# Fitting an antibody to a NUDIX hydrolase, side chain by side chain

A methionine sits on a strand of our target, a NUDIX hydrolase from Comamonadaceae, offering its flexible, greasy side chain to a binder. Around it, the site spreads over neighboring strands and into a proline-containing loop.

The target sequence: MEPQQEAPDEEPEPIEEYVPGTANGRNYMTRLCHFPDGPWYIDVIHIESLPPLHDSDRTWLTRAEAVQAADKLVADLAH

The starting antibody Fv, with heavy-chain and light-chain variable domains: VH: QVQLQESGPGLVKPSETLSLTCTVSGFDINKYIIHWVRQAPGKGLEWLGVIHPGGGSWYNTPFTSRLTISVDTSKNQFSLKLSSVTAADTAVYYCARENDPPLAHWGQGTLVTVSS VL: EIVLTQSPDFQSVTPKEKVTITCRASQSVSDYVHWYQQKPDQSPKLLIKHASTLQSGIPSRFSGSGSGTDFTLTINSLEAEDAATYYCQQSYITPLTFGQGTKLEIK

Folding the sequences together gives this model.
């Protein structure tokens, strides 16, 4: 019986969640991502009746900060 | 294997409420967006609305007063209710999962006929 | 609401020929246009996503192009099994909308 080799650990997948919100009368849904113990980032914001927003390359230390950033991005639309 | 299956009554009387379910398997229903689309016989595709994880639903404008889309995660089921139906609501009704691409996985559809 | 207008509405075609179907949006939708094939009594099947990306499992004779308002689906060498109705769809702004469809039949 040959000894079994351990498979190498796979790279961890980001954890995703959908976070609803409303800003300036616009309903939106943020796909929020993070790695365990890692930073949070916004993958995409879906906005009812508007184009989606992407926030490339910004990260936040906490979930609350990322959620607040998404709300501000939607609130600042229509300028 | 991702699967979606619509089911419903087949026949609904005018003025009543059409109720459908979409039973899903092969994916975590808390992580995906589900759309409802219908197609009247011999006609094109019409988007009805969407439900996001967490239960937020958005509806096509003509349906905002009559349409409810909901989810029961314990049963792996999405539901569509359309009130006050008329013959114009006769169609094949589809549920479809949005993936990173748009509607990549569709159910087989269920025909609902509105007739006296 | 964004209107998608397909052309042609109907085309009768010979196998092995090239088929081109166009989709024009009433306003820019970036590359958020997708193409579906629907055969009689079947659900729609995704062919092309984001204007030009071939969906997994779809034959390479299908291709898509365009951005903004003008989009094209091409079948480079039509096969008999490609007889179907084809729809474009935009996902840029809700409500999501579909083109009116293009029916392809085999001569």
């Amino acid at each position: 019986m040959e000894p079994q080799q351990e498979a190498p650990d796979e790279e961890p997948e980001p954890i995703e969640e959908y976070v609803p919100g409303t800003a300036n009368g616009r309903n939106y849904m943020t796909r929020l991502c993070h790695f365990p113990d890692g930073p949070w980032y916004i993958d995409v914001i879906h906005i009812e009746s508007l184009p989606p927003l992407h926030d490339s390359d910004r990260t936040w230390l906490t979930r609350a900060e990322a959620v607040q950033a998404a709300d501000k991005l939607v609130a600042d639309l229509a300028h | 294997q991702v699967q979606l299956q619509e089911s419903g009554p087949g026949l609904v009387k005018p003025s009543e409420t059409l109720s459908l379910t979409c039973t899903v398997s092969g994916f975590d229903i808390n992580k995906y967006i589900i759309h409802w689309v219908r197609q009247a016989p011999g006609k094109g595709l019409e988007w009805l609305g969407v439900i996001h994880p967490g239960g937020g639903s958005w509806y096509n404008t003509p349906f905002t007063s009559r349409l409810t889309i909901s989810v029961d995660t314990s049963k792996n089921q999405f539901s569509l209710k359309l009130s006050s139906v008329t013959a114009a609501d006769t169609a094949v009704y589809y549920c479809a999962r949005e993936n990173d691409p748009p509607l990549a996985h569709w159910g087989q559809g269920t025909l609902v006929t509105v007739s006296s | 609401e964004i209107v998608l207008t397909q052309s042609p509405d109907f085309q009768s075609v010979t196998p092995k020929e090239k088929v081109t179907i166009t989709c024009r949006a009433s306003q820019s939708v970036s590359d958020y246009v997708h193409w579906y094939q629907q055969k009689p009594d079947q659900s729609p099947k995704l062919l092309i996503k984001h204007a030009s990306t071939l969906q997994s499992g779809i034959p390479s004779r299908f291709s898509g192009s365009g951005s903004g308002t003008d989009f094209t689906l091409t079948i480079n060498s039509l096969e008999a099994e490609d007889a179907a109705t084809y729809y474009c769809q935009q996902s840029y702004i809700t409500p999501l909308t579909f083109g009116q469809g293009t029916k392809l039949e085999i001569k």

Every structure and outcome here is computed, and none is measured at the bench. Residues are numbered sequentially along each chain, without an antibody numbering scheme. Each step compares a variant with the baseline, the best design up to that point.

## Step 1: heavy-chain G56Y

Heavy-chain G56, in CDR-H2, makes no lasting contact with the target. Suppose a colleague expects tyrosine here to weaken binding. Does the prediction agree?

Result: No, predicted binding is far stronger, and G56Y joins the baseline. The tyrosine rests against target P20 and M29, probably covering nonpolar surface that glycine cannot reach.

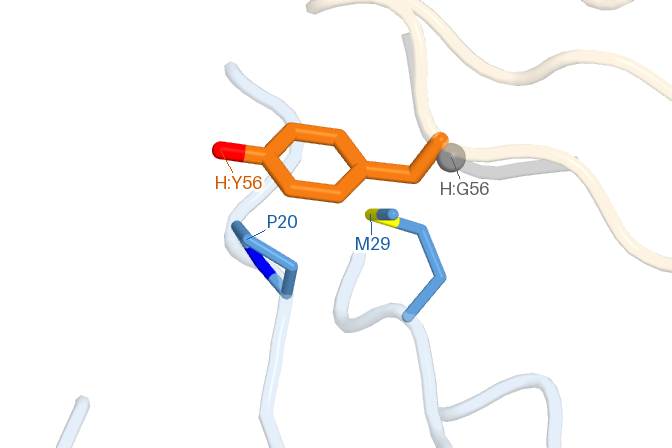
Heavy-chain G56Y beside target P20 and M29, with the old residue in gray, the new one in orange and target residues in blue. In every panel, a dashed line is a polar contact in that particular model; the description keeps to bonds found in a majority of the models.

## Step 2: light-chain Y92N

Light-chain Y92, in CDR-L3, lies against the target's loop prolines, P51 and P52. Does asparagine leave binding intact?

Result: No, it impairs predicted binding, so Y92 stays. Asparagine only grazes target L50, P51 and P52. A small polar amide is likely a poor substitute for an aromatic face against proline rings.

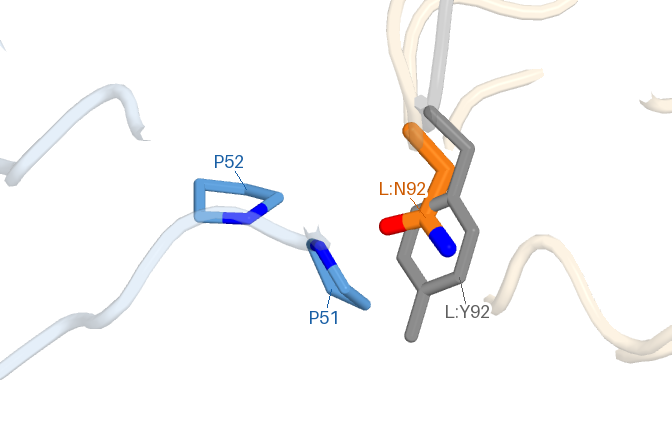
Light-chain Y92N with target P51 and P52.

## Step 3: heavy-chain W58F

Heavy-chain W58, in CDR-H2, spans target Y28, M29, H46, I47 and E48. If it becomes phenylalanine, which way does binding move?

Result: Sharply downward, by prediction, and W58 stays. The variant cannot be placed reliably on the target, so its contacts are unknown. The smaller ring may be unable to bridge this broad patch.

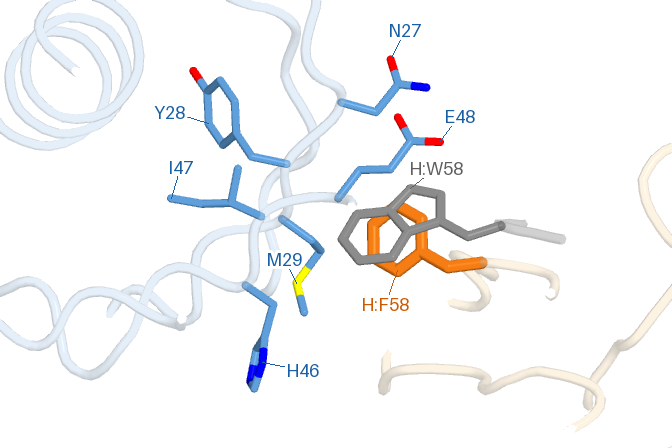
Heavy-chain W58F with target N27, Y28, M29, H46, I47 and E48.

## Step 4: heavy-chain H52N

Heavy-chain H52, also in CDR-H2, leans on target M29. Is an asparagine variant worth pursuing?

Result: No, it is predicted to bind far worse, and the baseline stands. Asparagine still reaches target M29, but the antibody shifts and heavy-chain Y56 loses its own contact with that methionine. A ring at position 52 may help seat the whole loop.

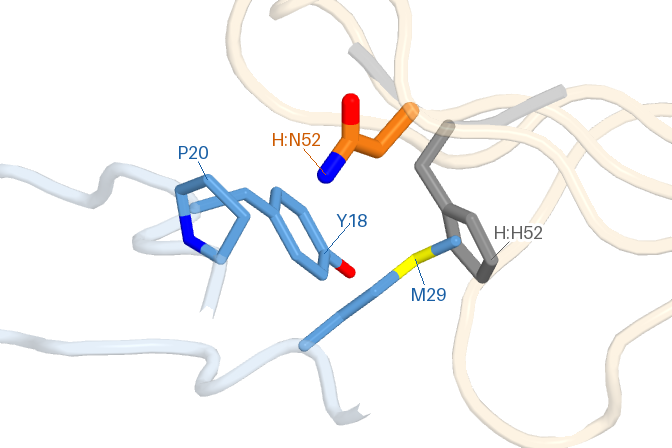
Heavy-chain H52N with target Y18, P20 and M29.

## Step 5: heavy-chain E98L

Heavy-chain E98, in CDR-H3, just brushes target H46. Would leucine help or hurt the interaction?

Result: It hurts predicted binding badly, so E98 stays. No dependable binding arrangement emerges, and the faint original contact does not explain so large a loss. The glutamate might support the shape of its loop.

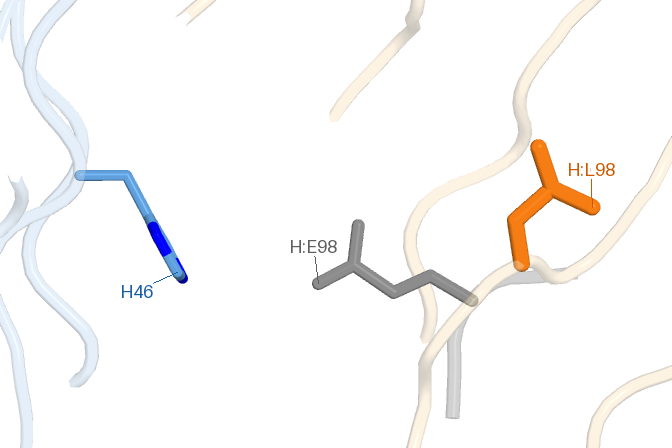
Heavy-chain E98L, overlaid on the baseline pose, with target H46.

## Step 6: light-chain Y92T

Here threonine replaces light-chain Y92, whose ring covers target P51 and P52. Is our colleague justified in expecting poorer binding?

Result: Yes, computed binding is far weaker, and Y92 stays. Threonine keeps only target P51, while light-chain Y32 also loses touch with target P52. The short, branched side chain seems to unsettle a neighbor as well as covering less surface itself.

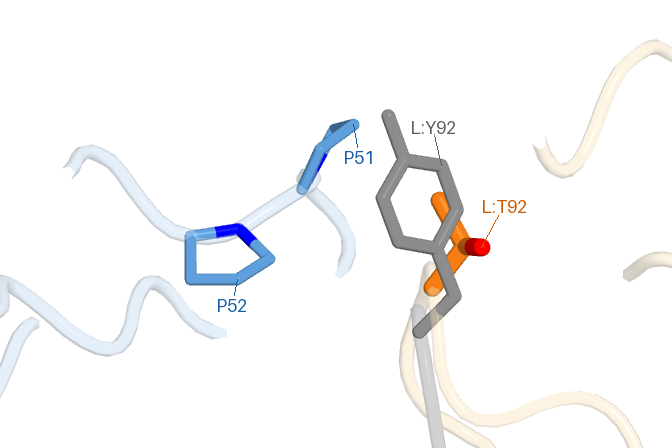
Light-chain Y92T with target P51 and P52.

## Step 7: light-chain Y92F

Phenylalanine removes only the hydroxyl from light-chain Y92, keeping the ring that meets target P51 and P52. Does binding survive intact?

Result: No, predicted binding weakens, and the baseline keeps tyrosine. Phenylalanine still contacts both prolines, so the contacts do not explain the loss. The hydroxyl apparently contributes something, although no target partner for it is evident.

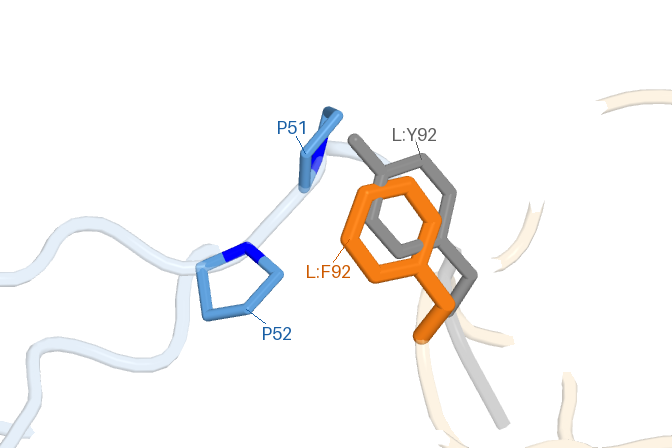
Light-chain Y92F with target P51 and P52.

## Step 8: heavy-chain W58L

Imagine leucine in place of heavy-chain W58, which stretches across target Y28, M29, H46, I47 and E48. Where would binding go?

Result: Far downward, the prediction says, so W58 stays. As with phenylalanine, there is no trustworthy pose to inspect. Together these changes suggest that hydrophobicity alone is insufficient, and that the size and shape of tryptophan's indole matter.

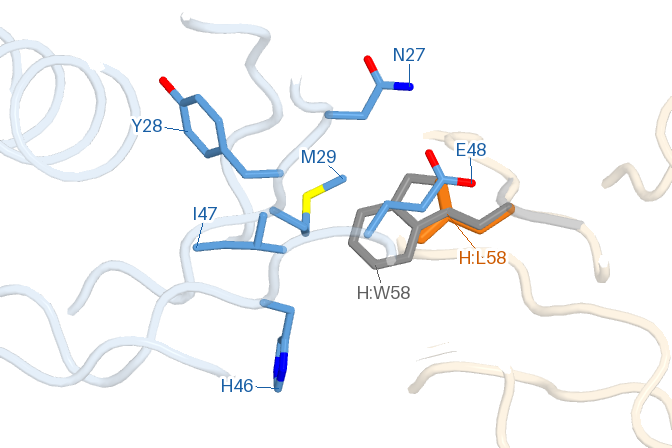
Heavy-chain W58L, overlaid on the baseline pose, with target N27, Y28, M29, H46, I47 and E48.

## Step 9: heavy-chain Y56L

Heavy-chain Y56 touches target P20 and M29. Does a leucine variant deserve a follow-up?

Result: No, its modelled binding is worse, and Y56 stays. Leucine holds on to target M29 but misses P20. In this baseline, the longer reach of tyrosine appears useful.

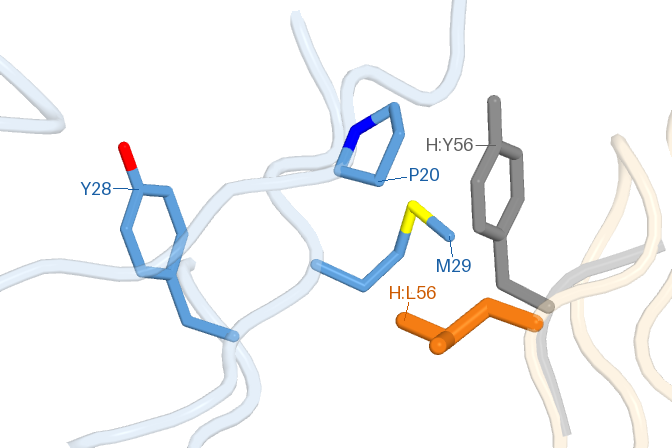
Heavy-chain Y56L with target P20, Y28 and M29.

## Step 10: heavy-chain H52F

Heavy-chain H52 presents a polar ring to target M29. Would phenylalanine be a help or a hindrance?

Result: A help, as predicted binding improves, and H52F enters the baseline. Phenylalanine keeps target M29 and adds Y18 and H46. Given the loss with asparagine, this spot seems to prefer a ring, especially a larger, less polar one.

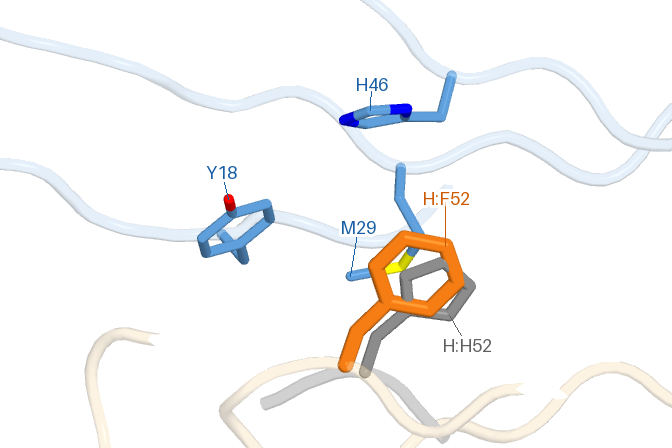
Heavy-chain H52F with target Y18, M29 and H46.

## Step 11: heavy-chain P101F

Heavy-chain P101, in CDR-H3, has no consistent partner on the target. Our colleague suspects that phenylalanine would bind more poorly. Is that so?

Result: No, it is predicted to bind more strongly, and P101F is carried forward. The new ring settles against target V44, H46 and P52. It probably fills space between the strand and the loop that proline leaves open.

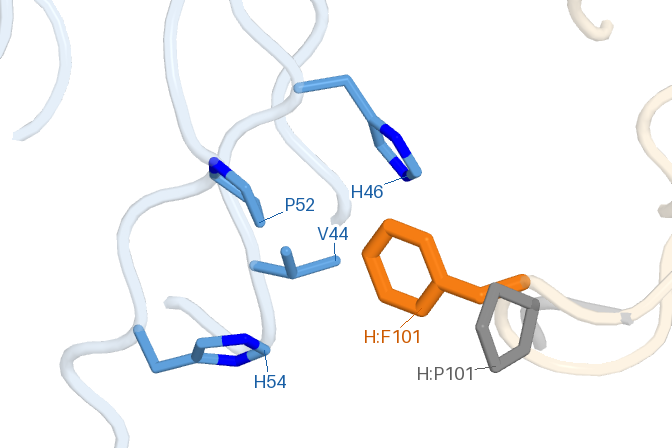
Heavy-chain P101F with target V44, H46, P52 and H54.

## Step 12: light-chain I93V

Light-chain I93, in CDR-L3, runs along target S49, L50 and P51. Does trimming it to valine preserve binding?

Result: Yes, predicted binding is essentially untouched, and with no gain the baseline keeps I93. Valine meets the same target residues, suggesting that isoleucine's extra carbon adds little.

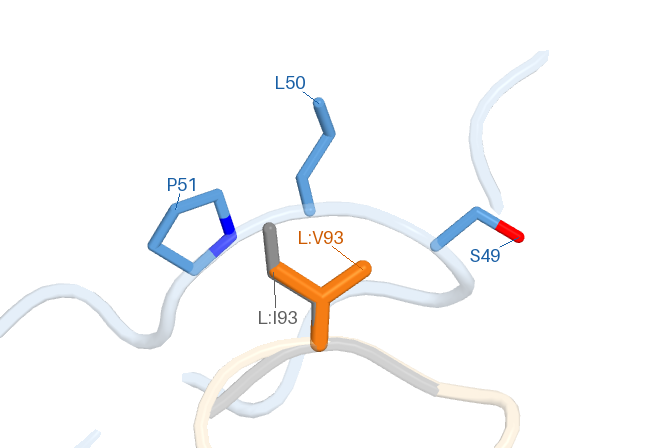
Light-chain I93V with target S49, L50 and P51.

## Step 13: heavy-chain Y56L

Heavy-chain Y56 still contacts target P20 and M29, but the baseline now includes heavy-chain H52F+P101F. Which direction would leucine move binding in this setting?

Result: Probably nowhere, since predicted binding stays about level, and Y56 is retained. Leucine again touches only target M29. Meanwhile heavy-chain F52 loses target Y18, and heavy-chain W58 loses target M29, so the contacts do not explain the tolerance. Perhaps the added phenylalanines make the interface less dependent on position 56 than in step 9.

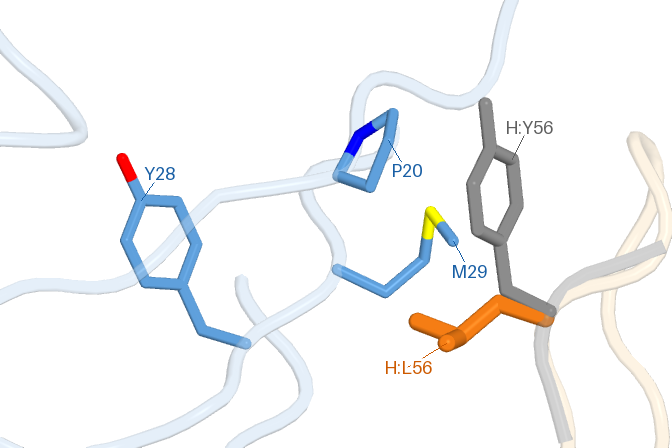
Heavy-chain Y56L with target P20, Y28 and M29.

## Step 14: heavy-chain P53W

Heavy-chain P53, in CDR-H2, sits against target Y18. Is tryptophan worth taking further?

Result: No, it is expected to bind worse, so P53 stays. Despite its size, tryptophan only skims target Y18 and M29, and heavy-chain W58 loses a contact it makes with target N27 in this baseline. Compact, rigid proline may fit better or hold the loop in shape.

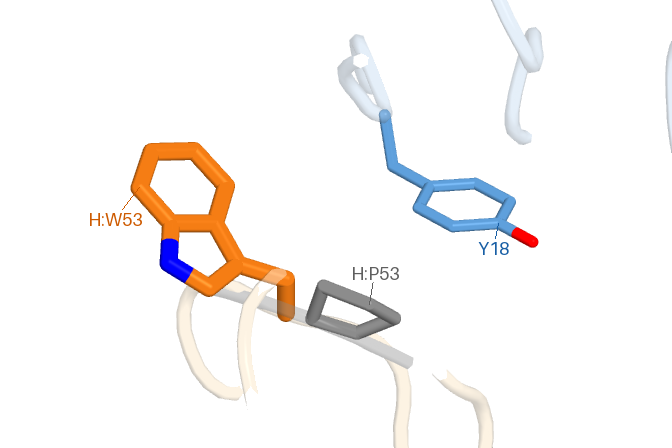
Heavy-chain P53W with target Y18.

## Step 15: heavy-chain D100Y

Heavy-chain D100, in CDR-H3, forms a salt bridge with target R31. Would tyrosine help or hurt?

Result: Neither, really. Predicted binding is comparable, and D100 stays. Tyrosine gives up the salt bridge but lies against target D43 and hydrogen-bonds to it, so one interaction plausibly offsets the other.

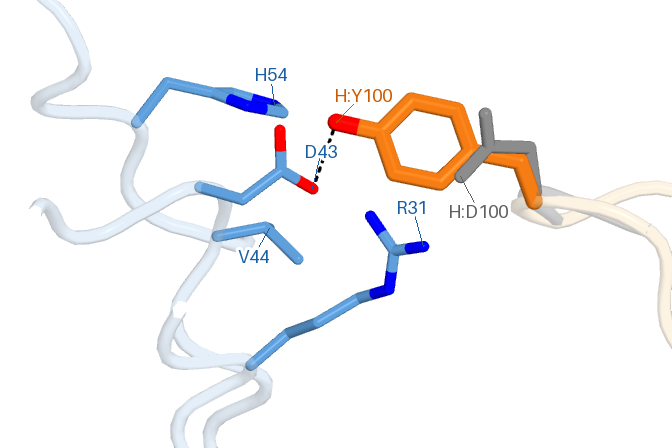
Heavy-chain D100Y with target R31, D43, V44 and H54.

## What this target wants from a binder

The best design carries heavy-chain H52F+G56Y+P101F. It is predicted to bind far better than the start, and its interface is modelled with confidence.

Its sequence: VH: QVQLQESGPGLVKPSETLSLTCTVSGFDINKYIIHWVRQAPGKGLEWLGVIFPGGYSWYNTPFTSRLTISVDTSKNQFSLKLSSVTAADTAVYYCARENDFPLAHWGQGTLVTVSS VL: EIVLTQSPDFQSVTPKEKVTITCRASQSVSDYVHWYQQKPDQSPKLLIKHASTLQSGIPSRFSGSGSGTDFTLTINSLEAEDAATYYCQQSYITPLTFGQGTKLEIK

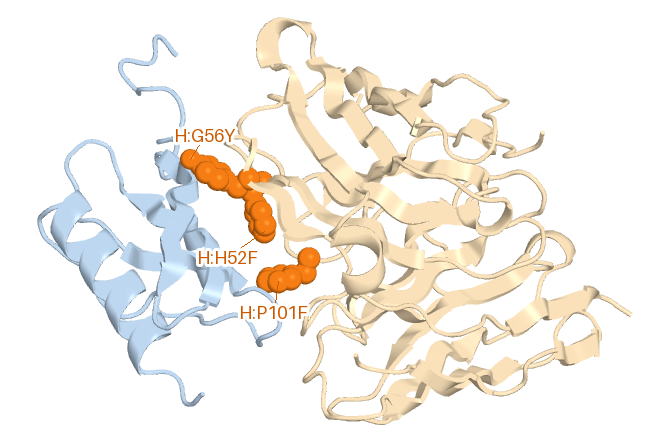
The final complex, with the target in pale blue, the binder in pale orange and side chains that differ from the start as orange spheres.

The predictions favor aromatic side chains over the target's strands. Heavy-chain F52, Y56 and W58 surround target M29, while heavy-chain F101 reaches target V44, H46 and P52. Heavy-chain I33 and P53 cover target Y18.

Along the target's loop, they favor tyrosine at light-chain 92, against target P51 and P52. Light-chain Y32 hydrogen-bonds to target H54, and light-chain T94 to the backbone of target S49, though neither position is varied here. There is predicted latitude for valine at light-chain 93, tyrosine at heavy-chain 100 and, with both new phenylalanines present, leucine at heavy-chain 56.

The predictions argue against shrinking heavy-chain W58, placing small polar residues at heavy-chain 52 or light-chain 92, and removing the hydroxyl of light-chain Y92. They also disfavor tryptophan at heavy-chain 53 and leucine in place of heavy-chain E98. Added bulk appears to pay off where it can settle against target surface without disturbing its neighbors.